The binder covers a patch made mainly of a loop and the end of a nearby strand on its target, a subtilisin inhibitor domain-containing protein from Streptomyces laurentii. The patch offers small nonpolar side chains, aromatic rings and exposed backbone. The binder is a 67-residue minibinder with two helices joined by a loop.

Target: MTLFSSPRTALSRLLLPAAALLLTVPAAPAHASGNWVQATVTDATGGSTTARLTCSPPQGHPHAAEACKQLAAVQGQISAIPADTSVSCGAVYDPVTASASGVWDGHRITYKKTFSNACLMRASTRAVFALDA

Starting binder: NRIIRIIIRFLIRVYLEIKLLIDGYKFYKKNPEQFEGFTKKEVFKEQIEHFKKNFKKYLKRFLKELA

Modelled complex:
């Protein structure tokens, strides 16, 4: 017999509360645009130049837009930047050390490499360590 | 004594250039990948030419200071 179906008093009202309210405040994506790199170039005398590059918007670097584009192409992996093989650098020893730390797509990145000269550094890292305006 | 200070300054500059030449050779041996496209002779030649250029610069400065 289908005469009787009064489910409303027993179970349905106990399951209604709470779950819907937890969805009203999504966590702000406060770090969705948090890509940044602090780049330092140190010369043979120990003198250094530092820039803090941000990418949303590109700021804080003499070539911010270009550096951000180059980093984006390699997901922030500075060692993966394709070298500029069209540049002819000498074999002079006048060392520079390129170092960087930052955050890219939520991941900590670090980089440190010593180059025989600044030309080799620029060819290998493109705009990322081009800290002279 | 002024002349002695000028001589010592020159000798220190020359010593530092010789050290840089030695360190450059050590760097080449440790990091050969940075010198792709160069033969060993070409690397050595370029580093010696750089040393000669700096030595001539410091020699000229030394002679001017003595005058």
């Amino acid at each position: 017999m289908t005469l009787f179906s009064s489910p409303r008093t027993a179970l349905s009202r106990l399951l209604l509360p709470a779950a819907a309210l937890l969805l009203t405040v999504p966590a702000a994506p406060a770090h969705a645009s948090g890509n940044w790199v602090q780049a330092t170039v140190t010369d043979a005398t120990g003198g250094s130049t530092t820039a803090r590059l941000t990418c949303s918007p590109p700021q804080g670097h003499p070539h911010a837009a270009e550096a951000c584009k180059q980093l984006a192409a390699v997901q922030g992996q500075i060692s993966a930047i394709p070298a500029d093989t069209s540049v002819s650098c000498g074999a002079v020893y006048d060392p520079v050390t390129a170092s960087a730390s930052g955050v890219w797509d939520g991941h900590r990145i670090t980089y440190k490499k010593t180059f025989s000269n600044a030309c080799l550094m620029r060819a290998s890292t493109r705009a990322v360590f081009a800290l002279d305006a | 004594n002024r002349i002695i200070r000028i001589i010592i300054r020159f000798l220190i500059r020359v010593y530092l250039e010789i050290k840089l030449l030695i360190d450059g050779y050590k760097f080449y041996k440790k990091n050969p990948e940075q010198f792709e496209g160069f033969t060993k002779k070409e690397v050595f030649k370029e580093q010696i030419e750089h040393f000669k250029k700096n030595f001539k610069k410091y020699l000229k400065r030394f002679l001017k200071e003595l005058a």

All structures and outcomes here are computed at the modelled interface, not measured. Each mutant makes its changes in the binder and is compared with the reference, the best design so far, which at first is the starting binder.

Binder Phe27, in the first helix, lies against target Tyr93, Thr114, Phe115 and Ser116. Binder His50, in the second helix, touches target Val92. What do F27R and H50L do together?

Prediction: Computed binding goes down sharply, and the mutant has no reliable placement on the target. A flexible, charged arginine is probably a poor substitute for a ring that spans loop and strand, though H50L may share the blame.

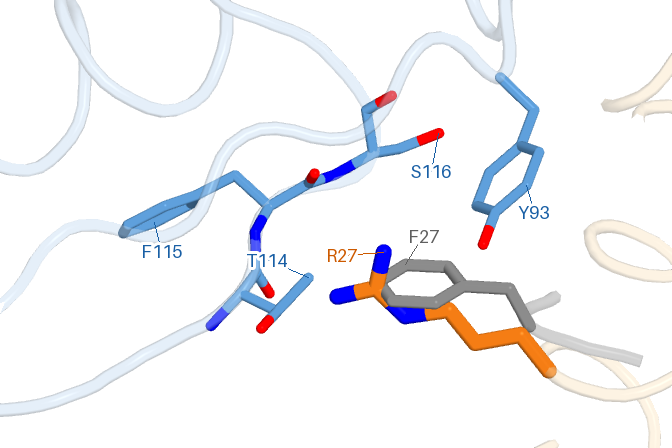
F27R, laid onto the reference pose, with the old side chain gray, the new one orange and target Tyr93, Thr114, Phe115 and Ser116 blue. Here and below, any dashes link polar atoms that lie close in one sampled model; the text goes by what most predictions agree on, which may be fewer bonds.

Gln34, in the binder's loop, hydrogen-bonds to the backbone of target Thr114 and Ser116 and touches Phe115. Gln47, in the second helix, bonds to the target's Ala91 backbone and touches Tyr93. How does a mutant with Q34M and Q47E fare?

Prediction: The pair is predicted to destabilize the complex greatly, leaving its arrangement uncertain. Neither methionine nor charged glutamate has a side-chain hydrogen-bond donor, so both may leave backbone carbonyls without partners.

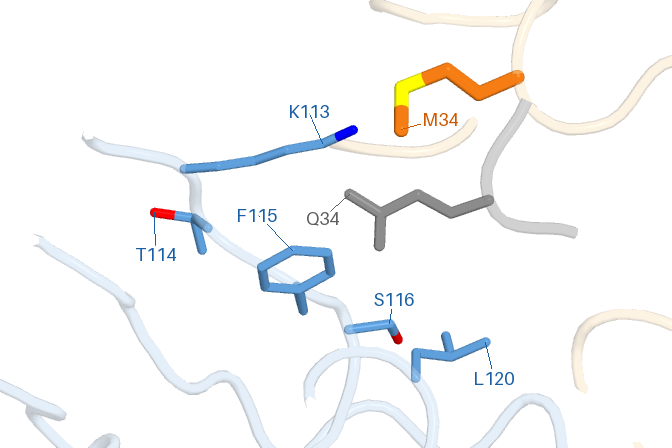
Q34M, laid onto the reference pose, near target Lys113, Thr114, Phe115, Ser116 and Leu120.

Leu20, in the binder's first helix, shares target Tyr93 with Phe27. What follows from L20V and F27V?

Prediction: There is a large drop in computed binding. Val20 touches target Tyr93 and Pro95, but Val27 reaches only Tyr93, and binder Gln34 loses its bonds to the strand. New hydrogen bonds from the second helix to the target loop apparently cannot make up for this.

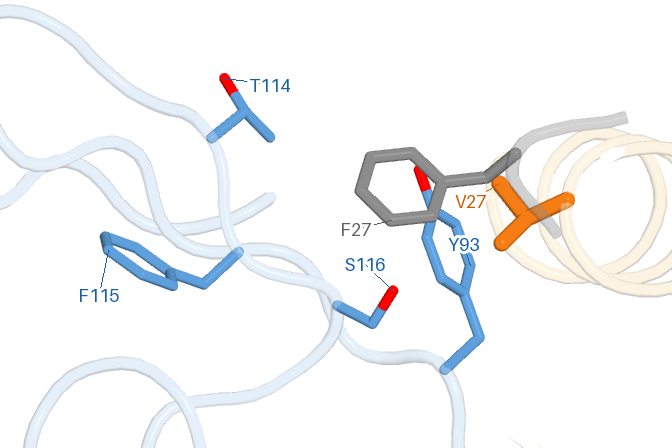
F27V beside target Tyr93, Thr114, Phe115 and Ser116.

Phe35, in the binder's loop, contacts target Ala91 and Ser116, so like Phe27 it links loop to strand. What if F27M and F35L replace both rings?

Prediction: Computed binding falls steeply. Met27 keeps only target Tyr93, Leu35 has no lasting contact, and binder Gln34 again loses its bonds, although binder Tyr28 gains one to the target's Ala91 backbone. Being nonpolar seems insufficient here without the breadth of a ring.

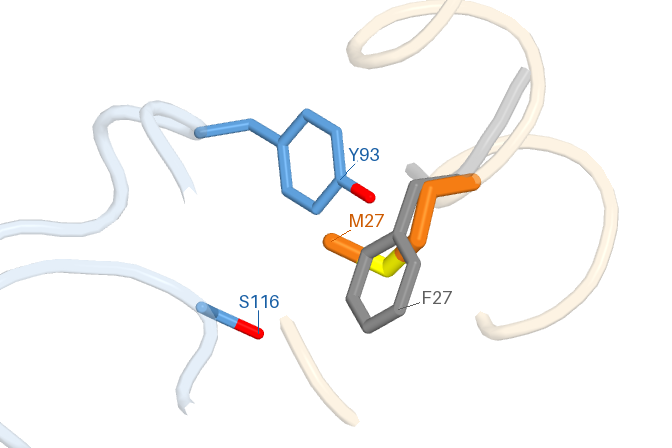
F27M with target Tyr93 and Ser116, the old binder laid onto the new pose.

F27I puts a branched side chain where the ring meets target Tyr93 and the strand, while Q47F puts a ring where the amide bonds to target Ala91. What is the result?

Prediction: The complex is predicted to be far less stable, and no dependable binding mode emerges. Isoleucine likely covers too little surface, and phenylalanine cannot hydrogen-bond to the backbone. Either could be responsible.

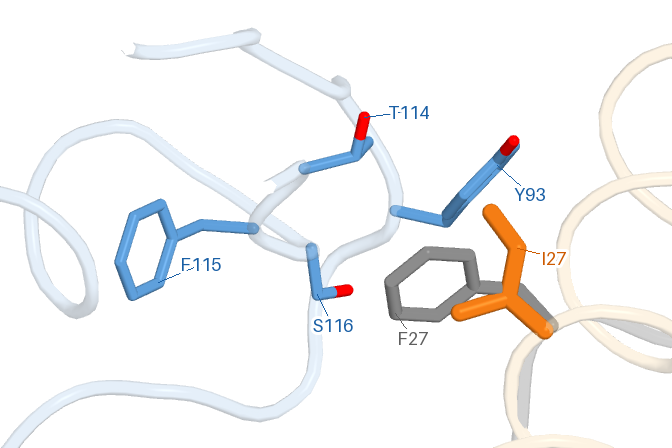
F27I, laid onto the reference pose, by target Tyr93, Thr114, Phe115 and Ser116.

L20Q makes the residue beside target Tyr93 polar, and H50F makes the one on target Val92 nonpolar. Which way does computed binding move?

Prediction: It goes up, and this mutant becomes the reference. Gln20 keeps the Tyr93 contact and adds a hydrogen bond to that residue's backbone. Phe50 covers target Asp94 as well as Val92. An added backbone bond and a broader nonpolar face could both help, and their effects cannot be separated.

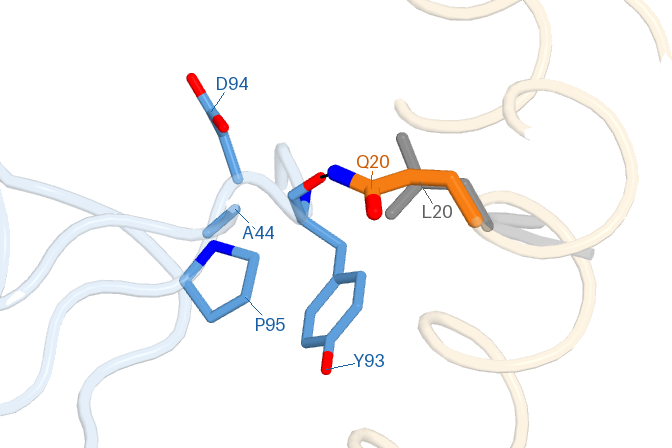
L20Q among target Ala44, Tyr93, Asp94 and Pro95.

In the binder's loop, Phe35 meets target Ala91 and Ser116, while Phe38 rests on Gly90 and Ala91. What comes of F35L with F38Y?

Prediction: Together they are predicted to destabilize the complex strongly. Tyr38 keeps the old contacts and bonds to target Ser88 and the Gly90 backbone, and binder Tyr28 gains bonds to Ala91 and Ser116. Leu35, however, again slips out of contact. Its lost packing may outweigh the added hydrogen bonds.

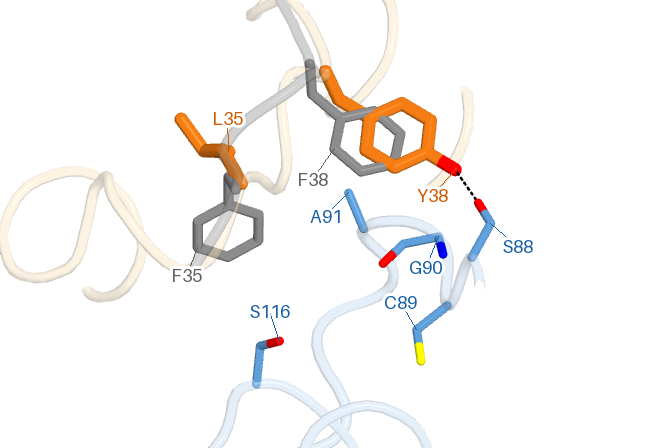
F38Y and F35L near target Ser88, Cys89, Gly90, Ala91 and Ser116.

Val43, in the binder's second helix, joins Phe38 around target Ala91. How do F38L and V43L affect the complex?

Prediction: Computed binding goes down a long way. Both leucines touch Ala91, but position 38 no longer covers target Gly90, and binder Gln47 shifts its backbone bond from Ala91 to Tyr93. Glycine has no side chain to grip, so a flat ring probably fits over it better than leucine does.

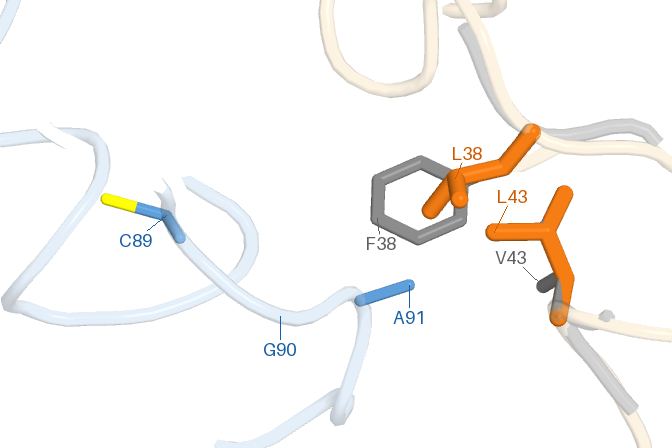
F38L and V43L with target Cys89, Gly90 and Ala91.

Binder Phe27 spans target Tyr93 and the strand, and Phe50 covers Val92 and Asp94. What happens with F27A and F50L?

Prediction: A major loss of stability is predicted, with no trustworthy position for the binder. Alanine keeps almost none of the ring's surface, so the pair probably loosens two separate parts of the interface.

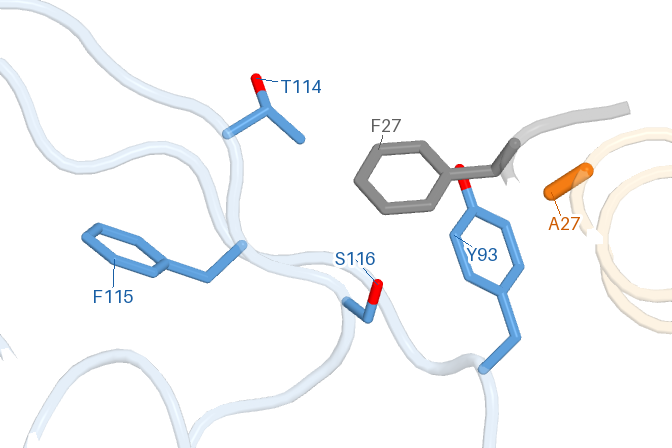
F27A beside target Tyr93, Thr114, Phe115 and Ser116.

V43L enlarges the side chain touching target Ala91, and F50L shrinks the one over Val92 and Asp94. How does this mutant compare?

Prediction: Its computed binding is much lower. Leu43 only grazes Ala91 and Leu50 only grazes Val92, though binder Glu46 gains a Val92 contact. Leucine seems to fit poorly at both sites, so a larger side chain need not mean closer packing.

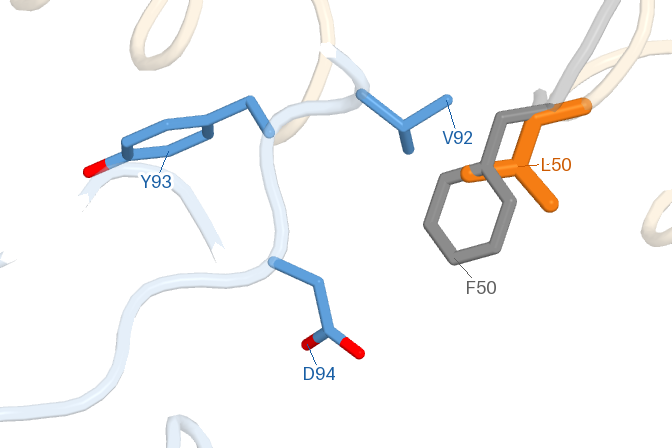
F50L near target Val92, Tyr93 and Asp94.

Q34L removes the amide that bonds to target Thr114 and Ser116, while V43W places a bulky ring by Ala91. What is the net effect?

Prediction: Computed binding drops heavily. Trp43 bonds to the Ala91 backbone, and binder Glu46 and Gln47 gain bonds to the target loop. But Leu34 makes no persistent contact, and binder Phe27 loses target Thr114 and Phe115. Positions 27 and 34 appear to support each other in holding the strand.

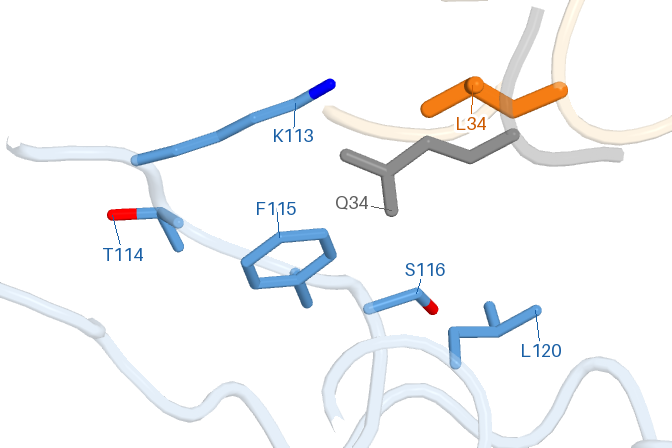
Q34L by target Lys113, Thr114, Phe115, Ser116 and Leu120.

Q34G removes the side chain bonded to the target strand, and F50I exchanges the ring on Val92 and Asp94 for a branched group. What do they do?

Prediction: They are predicted to destabilize the complex severely, and the binder's placement is unresolved. Glycine cannot supply the amide's bonds and may loosen the binder's loop, while isoleucine probably lacks the ring's reach.

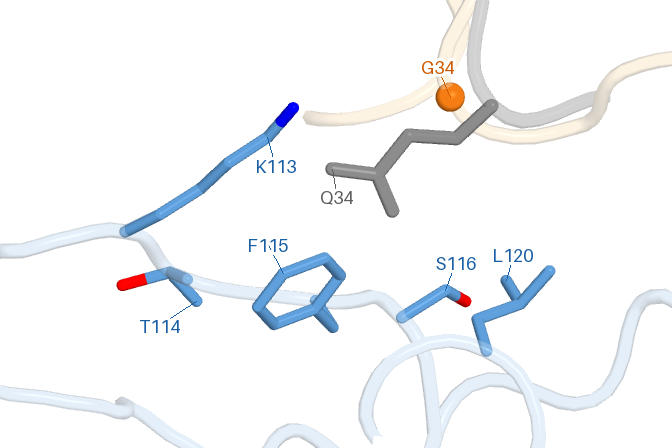
Q34G, laid onto the reference pose, with target Lys113, Thr114, Phe115, Ser116 and Leu120.

Leu16, in the binder's first helix, has no regular target contact, whereas Gln47 bonds to the target's Ala91 backbone and touches Tyr93. What results from L16K and Q47N?

Prediction: The pair is predicted to stabilize the complex, making this mutant the reference. Asn47 bonds to the backbone of both Ala91 and Tyr93 and touches Val92. The shorter amide plausibly matches the loop's spacing better. Lys16 forms no lasting contact, but an indirect contribution remains possible.

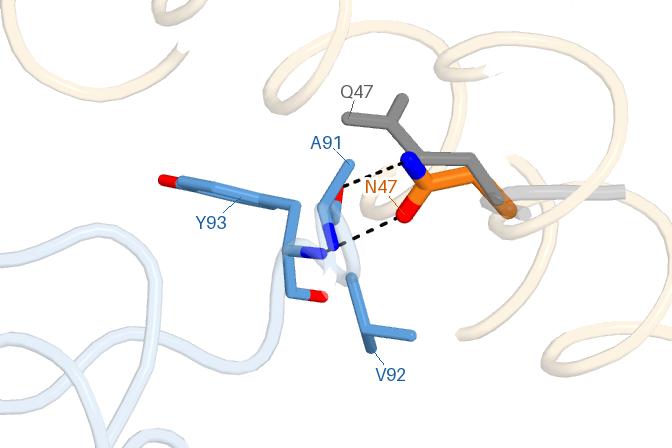
Q47N with target Ala91, Val92 and Tyr93.

F27Y adds a hydroxyl to the ring spanning target Tyr93 and the strand, and F35I replaces the ring on Ala91 and Ser116. Where does computed binding go?

Prediction: It goes down. Tyr27 keeps Tyr93 and Ser116 but loses Thr114 and Phe115, and Ile35 merely brushes Ala91. Binder Gln34 loses its strand bonds, while Gln20 and Tyr28 gain bonds to the target loop. The hydroxyl, the missing ring or both may displace the binder from the strand.

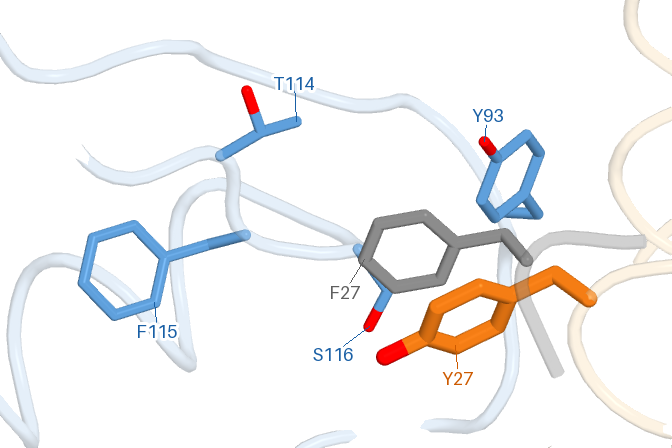
F27Y beside target Tyr93, Thr114, Phe115 and Ser116.

Gly24, in the binder's first helix, just skims target Tyr93, a turn away from Phe27 and its loop and strand contacts. How does G24A combine with F27R?

Prediction: Computed binding declines sharply, and no convincing docked arrangement is found. Arginine again seems unable to stand in for the ring. The added methyl might also crowd Tyr93, but this mutant cannot show that.

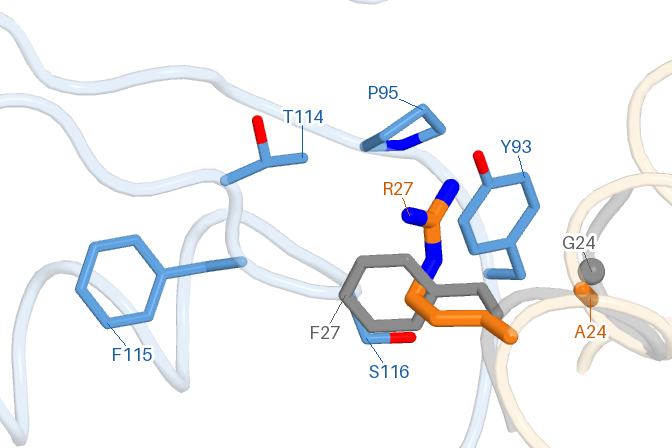
F27R and G24A, laid onto the reference pose, near target Tyr93, Pro95, Thr114, Phe115 and Ser116.

Binder Asn47 bonds to the backbone of target Ala91 and Tyr93, and Phe50 lies over Val92 and Asp94. What is the effect of N47H and F50Y?

Prediction: The complex is predicted to be less stable. His47 touches Val92 and Tyr93 and keeps the Ala91 bond, but loses the Tyr93 bond. Tyr50 retains the ring's contacts and bonds to Asp94. That exchange may be unfavorable because an exposed aspartate is already well served by water.

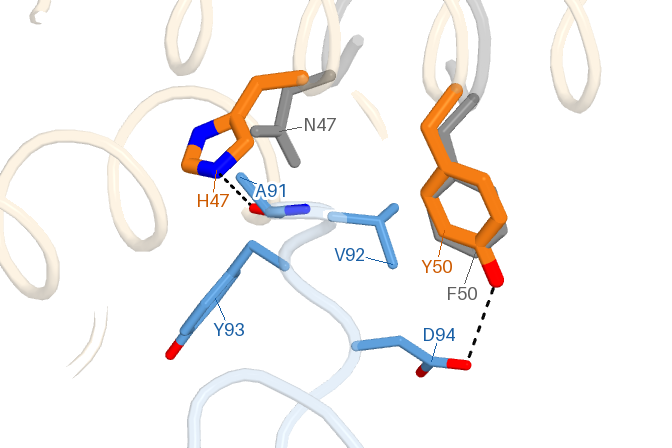
N47H and F50Y with target Ala91, Val92, Tyr93 and Asp94.

In the binder's second helix, Glu46 touches target Ala91 and bonds to its backbone, while Tyr58 has no consistent target contact. What follows from E46I and Y58D?

Prediction: Computed binding goes up, and the reference now carries both changes. Ile46 gives up the hydrogen bond but lies against Ala91 and Val92, while binder Val43 loses its Ala91 contact. A nonpolar group probably suits these small side chains better than a charge does. Asp58 makes no stable contact, so its role is unclear.

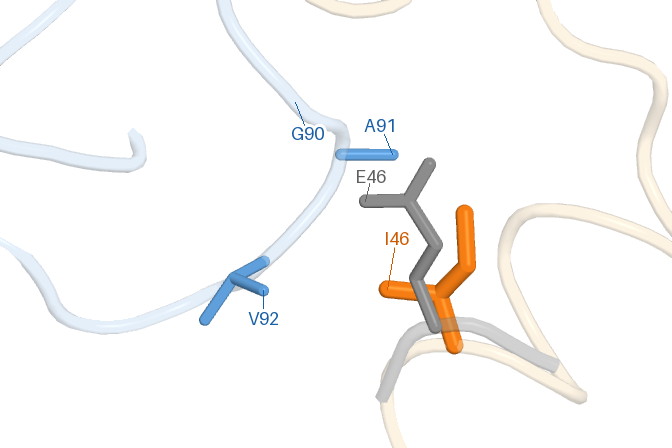
E46I by target Gly90, Ala91 and Val92.

Binder Gln34 still bonds to target Thr114 and Ser116, and Phe50 still covers Val92 and Asp94. How does the complex respond to Q34M and F50P?

Prediction: Computed binding goes down greatly, with no well-defined complex. Methionine cannot reproduce the amide's bonds, and proline both removes the ring and is likely to distort the second helix.

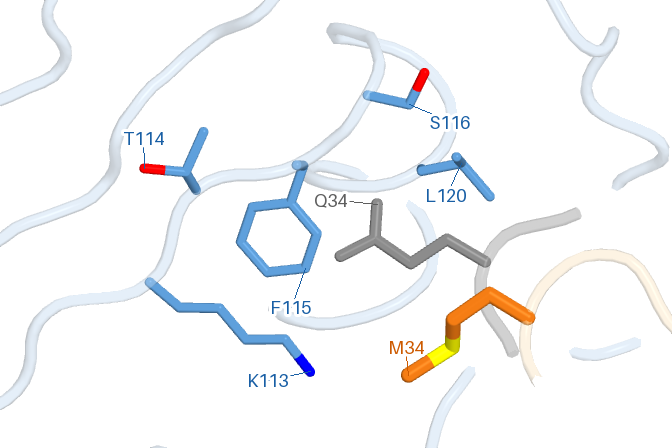
Q34M, laid onto the reference pose, beside target Lys113, Thr114, Phe115, Ser116 and Leu120.

F27L and F50L keep nonpolar side chains where the rings meet target Tyr93 and the strand, and Val92 and Asp94, respectively. What is the outcome?

Prediction: This pair is predicted to destabilize the complex profoundly, and the binder finds no reliable seat. As in earlier mutants, the size and flat shape of phenylalanine seem to matter.

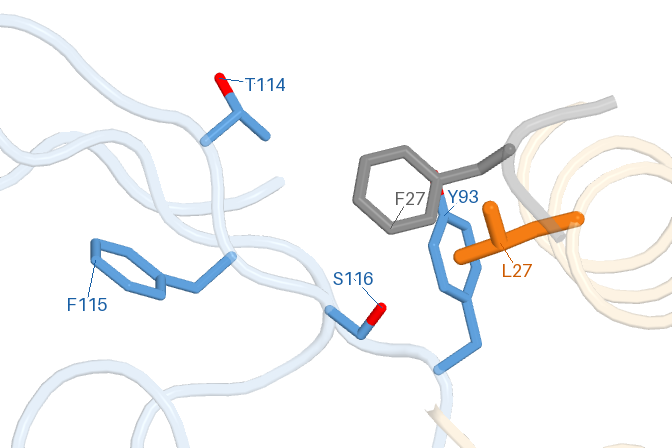
F27L near target Tyr93, Thr114, Phe115 and Ser116.

The best design overall carries L16K, L20Q, E46I, Q47N, H50F and Y58D. Its computed binding is far above that of the starting binder, and its interface is modelled with confidence.

Final binder: NRIIRIIIRFLIRVYKEIKQLIDGYKFYKKNPEQFEGFTKKEVFKINIEFFKKNFKKDLKRFLKELA

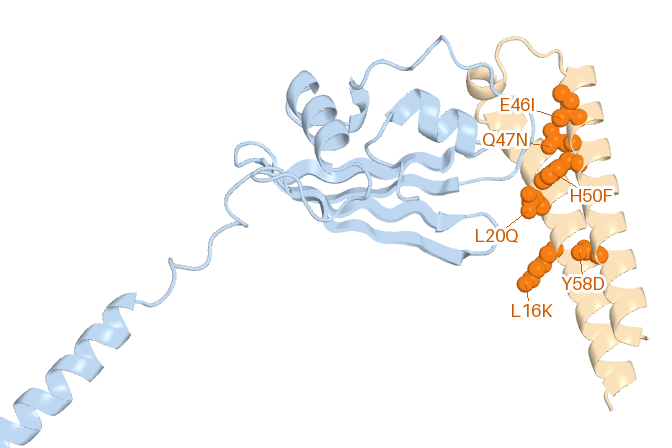
The whole final complex, with the target pale blue, the binder pale orange and the side chains that differ from the start as orange spheres.

Against this target, the predictions favor flat nonpolar rings combined with amides that bond to exposed backbone. Binder Phe27 and Phe35 link the target's loop to the strand region, Phe38 covers Gly90 and Ala91, and Phe50 covers Val92 and Asp94. A branched nonpolar side chain at binder position 46 suits target Ala91 and Val92. Among the binder's amides, Gln34 holds the backbone of target Thr114 and Ser116, Asn47 holds that of Ala91 and Tyr93, and Gln20 bonds to the Tyr93 backbone and, in the final model, to Asp94.

The predictions disfavor replacing those rings with aliphatic or charged side chains, removing the amides at 34 or 47, enlarging Val43, and gaining hydrogen bonds to the loop at the expense of the strand. Even mutants with tyrosine in place of phenylalanine have lower computed binding. Because every mutant pairs two changes, these preferences are best supported where the pattern recurs, as at binder positions 27, 34, 35 and 50.